Scientist: The target is an HTH arsR-type domain-containing protein from Pseudomonadota: MDEIFSKCDEATKFLKSFSNQNRLIILCCILDQKRNVTEITQLTGLPQASVSNQLALLRENKLIDCEKRHRERLYYIADPRVLEIMQLLHKFFCQ

The starting antibody Fv is: VH: QVQLVQSGAEVKKPGASVKVSCKAFGYDFAWNVAHWVRQAPGQGLEWVGWIVPFFDHTNYAQKFQGRVTMTRDTSISTAYMELSRLRSDDTAVYYCARRRYSELYIYIWGQGTMVTVSS VL: DIQMTQSPSSVSASVGDRVTIACRASESISSYLNWYQQRPGKAPQLLIYAASTLQSGVPSRFSGSGSGTDFTLTINSLQPEDFATYYCQQSYGLPLTFGGGTKLEIK

Co-folded model of the target and the binder:
């Protein structure tokens, strides 16, 4: 019983990361390559402060991470389950 | 092969509205960004805005804010641009064009739709 | 808005010539610069993205260079099919903006 509730809590937390349109849009920009904040801002058309805040939330939840290259941070998908969820969303709503 | 096919030419009077359609052939309509770019006769290219079909997410150039509406129907892979309160300087060829989410360039363009606004 | 200035506005050249087209941004756009070719009566086509990367299928006689504010498109050994108008376009910020175009005509 306690193990089942713990797994449900983990799944719920994971799914909540996808329940925001701005976070989904940002994830789409980095599914197949690493991007810096400037590129994500241009790709999404969202305000840079909003992009930065959403990236911080996604990184705090370990769905994405960044690496430092020269003078910039490149963001990428850290949790491979993100790719699978985005593929399912594509399958359900885009085909 | 991905292809964008636009609706036919339109002739409108000042003050009217026009709605141009752009049908995508291929299987990535929802996962791309549909741009609209116009070109007045003998002139250069001007970005109007974009729509992300999956999210119904739009971004318009400030010049067109309040007069342009971009929509889509994902069930028929079609994007739309509606421009209202037309005036003579809106006479142009209106192109739809495609960018993948992760790309910073447009690589596929529709054939263009001539919109003529005259009294 | 980021202003893009192309020069020259037109150029006459012969087949086999080398042609250079300049594009200047009103502020630094790093390397977020694309080049498009538009043949008469046709939609634009992508030639170069990220300032210097050739799109697949574009002949190697086309090249792009530059970063920051100053960019160049070069066509080596001009061919008859290269007579068109060329546009630069910045992808650094919104709204997306294009240069005014450079019309390339046969001499």
């Amino acid at each position: 019983m306690d193990e089942i509730f713990s797994k449900c809590d983990e799944a719920t937390k994971f799914l909540k990361s996808f329940s925001n349109q701005n976070r989904l849009i940002i994830l789409c920009c980095i599914l197949d390559q690493k991007r810096n904040v400037t590129e994500i801002t241009q790709l999404t058309g969202l305000p840079q402060a909003s992009v930065s805040n959403q990236l911080a939330l996604l990184r705090e939840n370990k769905l994405i991470d960044c690496e430092k290259r020269h003078r910039e941070r490149l963001y990428y998908i850290a949790d491979p389950r993100v790719l699978e969820i985005m593929q399912l969303l594509h399958k359900f709503f885009c085909q | 092969q991905v292809q964008l096919v636009q609706s036919g030419a339109e002739v409108k009077k000042p003050g009217a509205s026009v709605k141009v359609s752009c049908k995508a052939f291929g299987y990535d309509f929802a996962w791309n960004v549909a741009h609209w770019v116009r070109q007045a006769p003998g002139q250069g290219l001007e970005w109007v805005g974009w729509i992300v079909p999956f999210f119904d997410h739009t971004n318009y150039a400030q010049k067109f804010q309040g007069r342009v509406t971009m929509t889509r129907d994902t069930s028929i892979s079609t994007a739309y641009m509606e421009l209202s309160r037309l005036r003579s300087d809106d006479t142009a060829v209106y192109y739809c064009a495609r960018r993948r989410y992760s790309e910073l360039y447009i690589y596929i363009w529709g054939q263009g739709t001539m919109v003529t606004v005259s009294s | 808005d980021i202003q893009m200035t192309q020069s020259p506005s037109s150029v006459s050249a012969s087949v086999g010539d080398r042609v250079t087209i300049a594009c200047r941004a009103s502020e630094s756009i790093s390397s977020y610069l694309n080049w498009y070719q538009q043949r008469p009566g046709k939609a634009p086509q992508l030639l170069i993205y990220a300032a210097s990367t050739l799109q697949s299928g574009v002949p190697s006689r086309f090249s792009g260079s530059g970063s920051g504010t100053d960019f160049t498109l070069t066509i080596n050994s001009l061919q008859p099919e290269d007579f068109a108008t060329y546009y630069c376009q910045q992808s650094y910020g919104l709204p997306l903006t294009f240069g005014g175009g450079t019309k390339l005509e046969i001499k």

Where do they meet?

Colleague: The Fv covers helical target residues around I25, C28, E39 to T44 and H90 to C94, plus loop residues such as D32 and R35. All structures here are predicted, and the binding outcomes are computed from their interfaces, not measured. HC and LC mark the antibody's heavy and light chains, each numbered sequentially; unmarked residues are the target's.

Scientist: What happens with HC E103D and HC Y107D?

Colleague: HC E103 grazes R35 and L43, while HC Y107 has no consistent target contact. The pair is computed to be favorable and becomes the running best. HC D103 also brushes Q33, HC D107 stays off the interface, and HC L104 gains packing against R35. The benefit may come from a resettled CDR-H3 loop, though neither replacement is isolated.

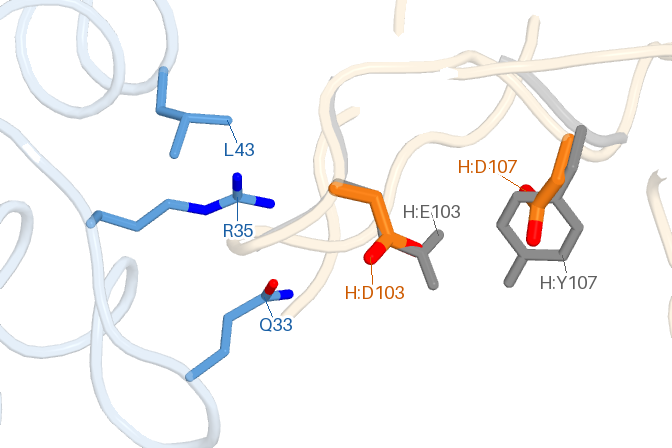
HC E103D and HC Y107D are shown with target Q33, R35 and L43, old side chains in gray, new in orange and target residues in blue. These views use one predicted model apiece and draw its polar contacts as dashes; the text counts only contacts that most of the models share.

Scientist: From there, what about HC D28E with LC Y32F?

Colleague: HC D28 hydrogen-bonds to H90 and rests against it, and LC Y32 does the same with E39. This design is computed to be strongly unfavorable, with no reliable binding pose. Losing the tyrosine hydroxyl could be responsible, as could lengthening the acid beside H90.

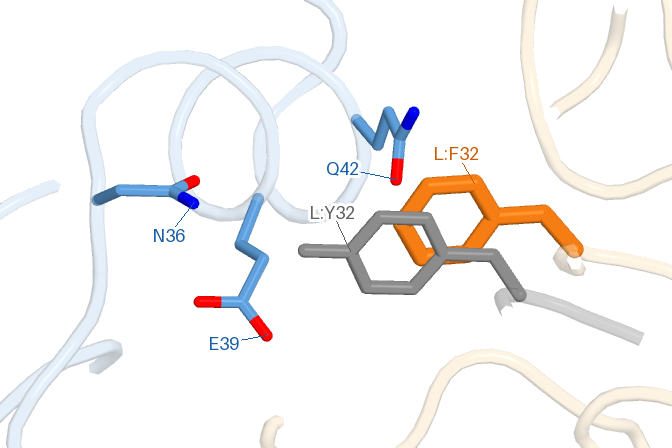
LC Y32F is shown with target N36, E39 and Q42.

Scientist: And HC A30W with HC L104E?

Colleague: HC A30 touches C94, and HC L104 lies against R35, E39, Q42 and L43. Together the replacements are computed to be very unfavorable, leaving the Fv's placement uncertain. Tryptophan may crowd C94, and glutamate may be repelled by E39.

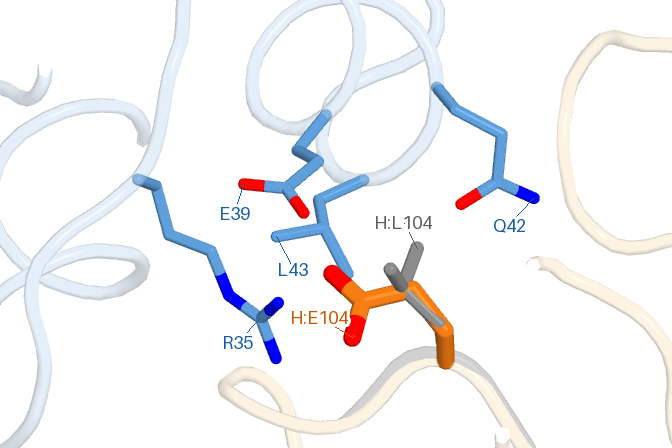
HC L104E is overlaid on the earlier pose beside target R35, E39, Q42 and L43.

Scientist: How does HC S102D fare?

Colleague: The serine hydrogen-bonds to D32 and Q33, and its backbone bonds to Q33 and R35. Aspartate is computed to be strongly unfavorable. No dependable pose emerges, plausibly because a hydrogen-bond donor to D32 becomes a like charge.

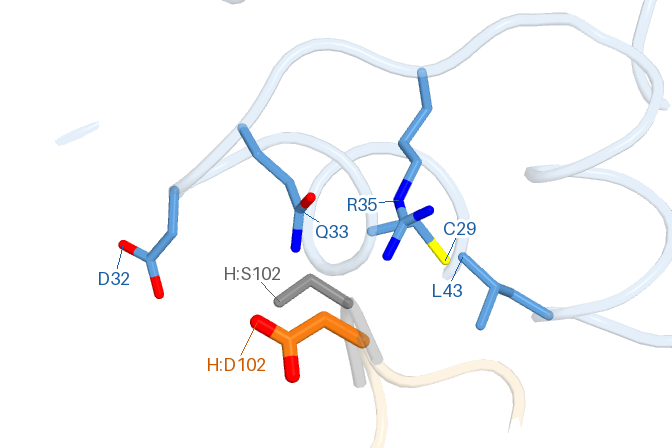
HC S102D appears with target D32, Q33 and R35.

Scientist: What about HC F55H?

Colleague: That phenylalanine nestles among Q21, L24, I25 and C28. The replacement is computed to be highly unfavorable, and the pose becomes uncertain. Histidine is probably too small and polar for this largely hydrophobic patch.

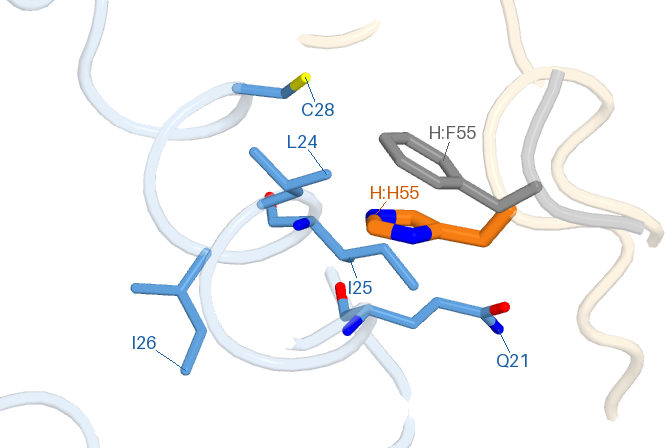
HC F55H is overlaid on the earlier pose beside target Q21, L24, I25 and C28.

Scientist: Suppose HC W31N comes with LC S91A?

Colleague: HC W31 spans C28, M86, H90 and C94, whereas LC S91 only skims Q42. The combination is computed to be favorable, so both join the running best. HC N31 contacts H90 and hydrogen-bonds to it, LC A91 still skims Q42, and HC R99 gains packing against L43. A compact polar group may suit H90, but the light-chain replacement could also contribute.

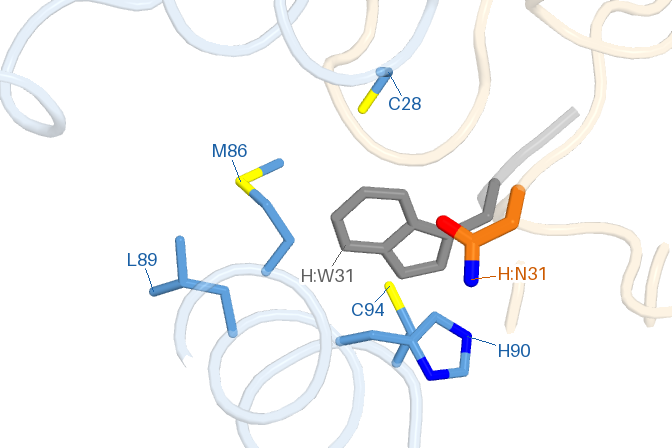
HC W31N is shown with target C28, M86, H90 and C94.

Scientist: What comes of HC N31F plus HC H57F?

Colleague: HC N31 has that bond to H90; HC H57 leans on I25 and hydrogen-bonds to the T44 backbone. The result is computed to be sharply unfavorable, without a trustworthy pose. Phenylalanine's side chain can make neither bond, and either loss might matter.

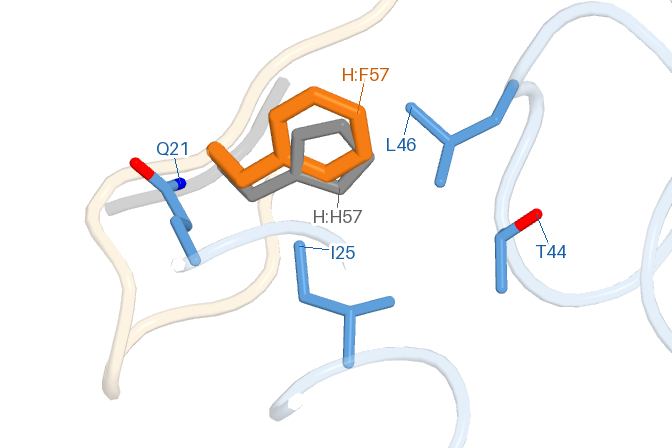
HC H57F appears with target Q21, I25, T44 and L46.

Scientist: And HC Y101L?

Colleague: The tyrosine rests on C28. Leucine is computed to be roughly neutral, so the running best keeps tyrosine. HC L101 reaches both C28 and C29. Elsewhere, backbone hydrogen bonds to Q21 and Q42 appear, while HC S102 loses its side-chain bond to Q33 and HC N31 its packing against H90. The gains and losses may cancel.

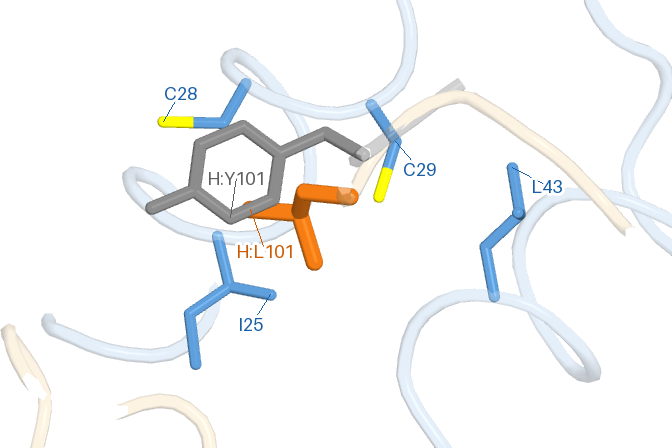
HC Y101L is shown with target I25, C28, C29 and L43.

Scientist: How about HC W50N with LC G93Y?

Colleague: HC W50 covers L43, T44 and G45, and LC G93 lightly contacts Q42. This design is computed to be unfavorable by a wide margin, with no clear pose. Asparagine may leave that surface uncovered, or tyrosine may not fit in place of glycine.

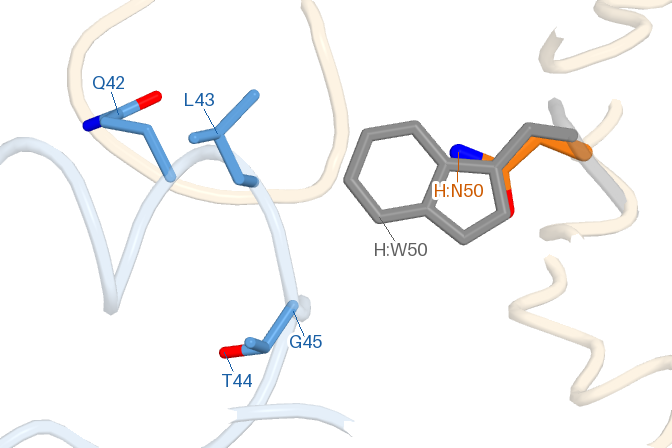
HC W50N appears with target L43, T44 and G45.

Scientist: What do HC N31Q and HC F54M do?

Colleague: HC N31 bonds to H90, and HC F54 sits against L89, F93 and C94. The pair is computed to be strongly unfavorable. HC Q31 keeps the bond, but HC M54 reaches only C94, and HC D28 loses its packing against H90. Lost aromatic contact with F93 is a plausible cause, though the longer glutamine may share the blame.

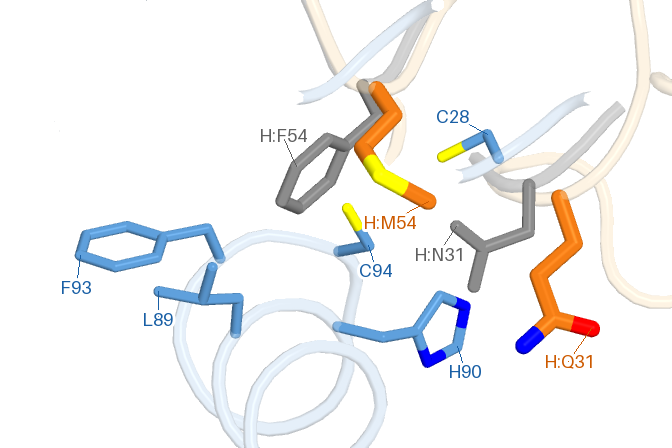
HC F54M and HC N31Q are shown with target L89, H90, F93 and C94.

Scientist: And HC Y101F with LC L96F?

Colleague: HC Y101 touches C28, and LC L96 just reaches Q42. These replacements are computed to be unfavorable. HC F101 spreads over I25, C28 and C29, while LC F96 remains marginal. Some contacts appear elsewhere, but others go, including HC R99's packing against L43. The extra light-chain bulk or the missing hydroxyl might shift the loops; the contacts don't settle it.

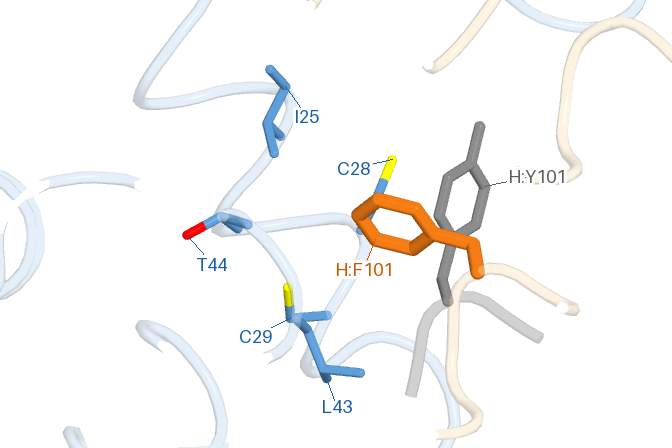
HC Y101F appears with target I25, C28 and C29.

Scientist: What about LC Y32K?

Colleague: The tyrosine hydrogen-bonds to N36 and E39 and lies against E39. Lysine is computed to be highly unfavorable, and no reliable pose remains. Although it could in principle pair with E39, its flexible chain probably cannot stand in for a ring holding a hydroxyl in position.

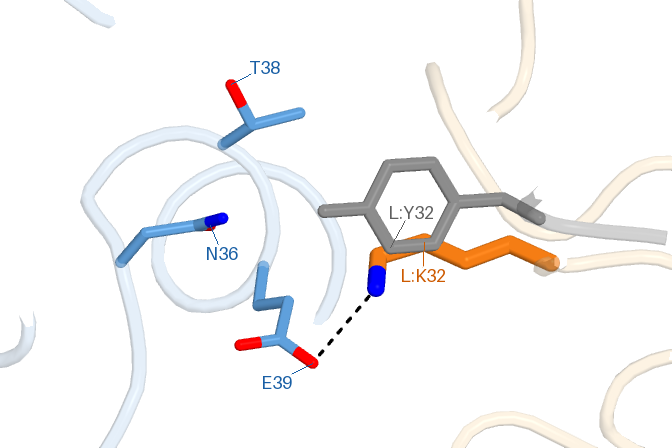
LC Y32K is shown with target N36, T38 and E39.

Scientist: What if HC D103Y accompanies LC Y32K?

Colleague: HC D103 brushes Q33, R35 and L43, and LC Y32 bonds to N36 and E39. This too is computed to be highly unfavorable, with an uncertain pose. The lysine alone could account for that, so it says little about HC D103Y.

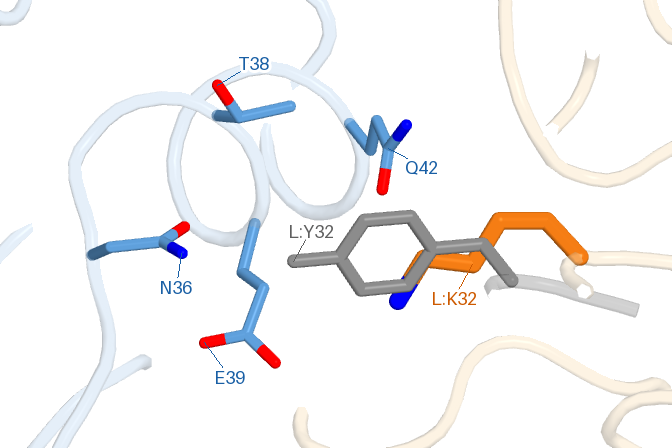
LC Y32K appears with target N36, T38, E39 and Q42.

Scientist: How does HC W50N fare with LC Y92K?

Colleague: HC W50 lies across L43 to G45, and LC Y92 rests on T38. Replacing both is computed to be very unfavorable, and the complex is poorly defined. Both designs carrying HC W50N fare badly, which suggests the tryptophan matters, but each includes another replacement.

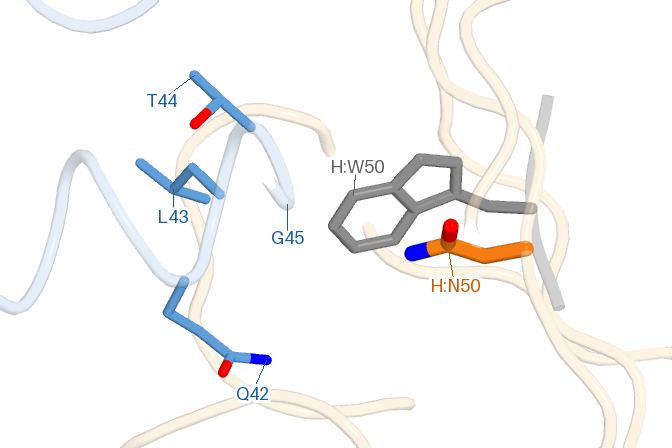
HC W50N is shown with target Q42, L43, T44 and G45.

Scientist: And HC L104G with LC G93T?

Colleague: HC L104 contacts R35, E39, Q42 and L43, while LC G93 grazes Q42. The design is computed to be strongly unfavorable and lacks a dependable pose. Removing leucine may open a gap, and threonine may strain the light-chain loop.

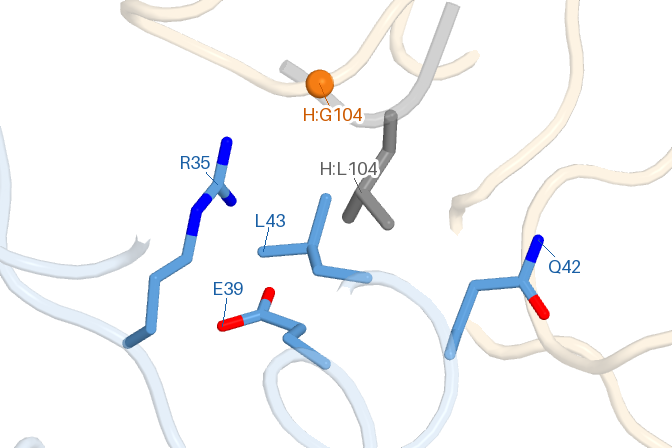
HC L104G is overlaid on the earlier pose beside target R35, E39, Q42 and L43.

Scientist: What does HC L104G do alone?

Colleague: It removes the side chain touching those same four residues. Even alone it is computed to be strongly unfavorable, again with no settled pose. As the design with glutamate here also fares badly, the position probably needs nonpolar bulk.

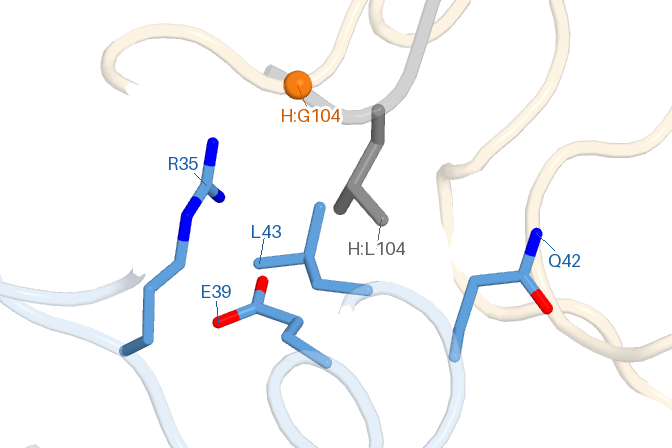
HC L104G alone is placed on the earlier pose with target R35, E39, Q42 and L43.

Scientist: What about HC V52F?

Colleague: The valine makes no consistent target contact. Phenylalanine is computed to be favorable and enters the running best. Its ring reaches I25 and T44, while HC N59 gains packing against G45 and HC Y101 takes over contact with C29 from HC S102. The larger side chain likely fills space that valine leaves empty.

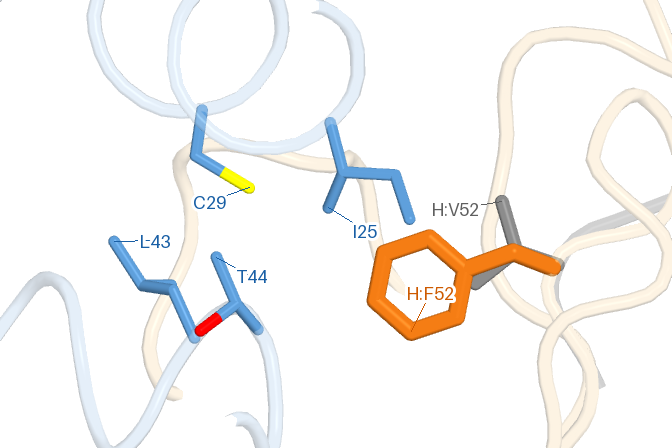
HC V52F appears with target I25, C29, L43 and T44.

Scientist: And HC H57L?

Colleague: The histidine touches I25 and hydrogen-bonds to the T44 backbone. Leucine is computed to be unfavorable, so histidine stays. HC L57 hardly reaches either residue, and HC N59 loses its bond and packing with G45. Histidine's bond probably helps position this part of CDR-H2, consistent with the earlier design containing HC H57F.

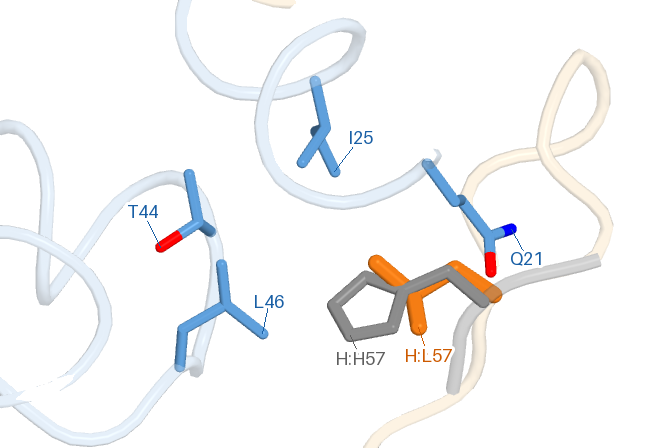
HC H57L is shown with target Q21, I25, T44 and L46.

Scientist: Which design is best overall?

Colleague: The one carrying HC W31N, HC V52F, HC E103D, HC Y107D and LC S91A. It is computed to be far more favorable than the start, with a confidently predicted interface. Its sequence is: VH: QVQLVQSGAEVKKPGASVKVSCKAFGYDFANNVAHWVRQAPGQGLEWVGWIFPFFDHTNYAQKFQGRVTMTRDTSISTAYMELSRLRSDDTAVYYCARRRYSDLYIDIWGQGTMVTVSS VL: DIQMTQSPSSVSASVGDRVTIACRASESISSYLNWYQQRPGKAPQLLIYAASTLQSGVPSRFSGSGSGTDFTLTINSLQPEDFATYYCQQAYGLPLTFGGGTKLEIK

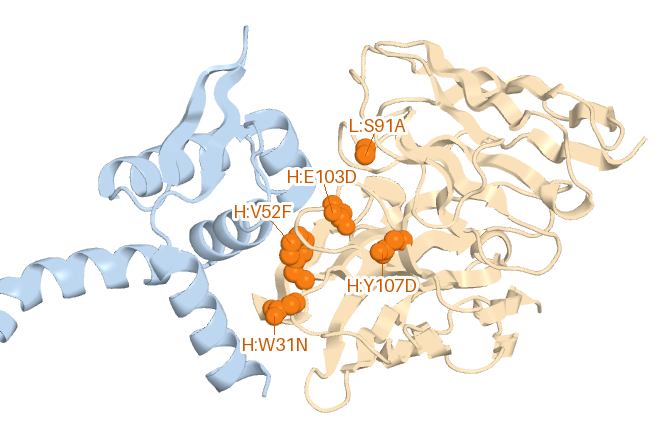
The whole complex is shown with the target pale blue, the binder pale orange and side chains that differ from the start as orange spheres.

Scientist: So what does this target want from a binder?

Colleague: The predictions favor hydrophobic rings at HC 52 and HC 55 around I25, and leucine at HC 104 beside L43. They also favor well-placed hydrogen bonds: HC S102 to D32, HC H57 to the T44 backbone and LC Y32 to E39. Single replacements support each of these residues. Evidence for HC W50 over L43, HC F54 against F93 and HC N31 at H90 comes only from pairs, so it is less certain. HC 101 accepts tyrosine or leucine against C28.

The predictions argue against an acid beside D32, lysine in place of the tyrosine at E39, and shrinking or adding polarity to the side chains that cover the main hydrophobic patches.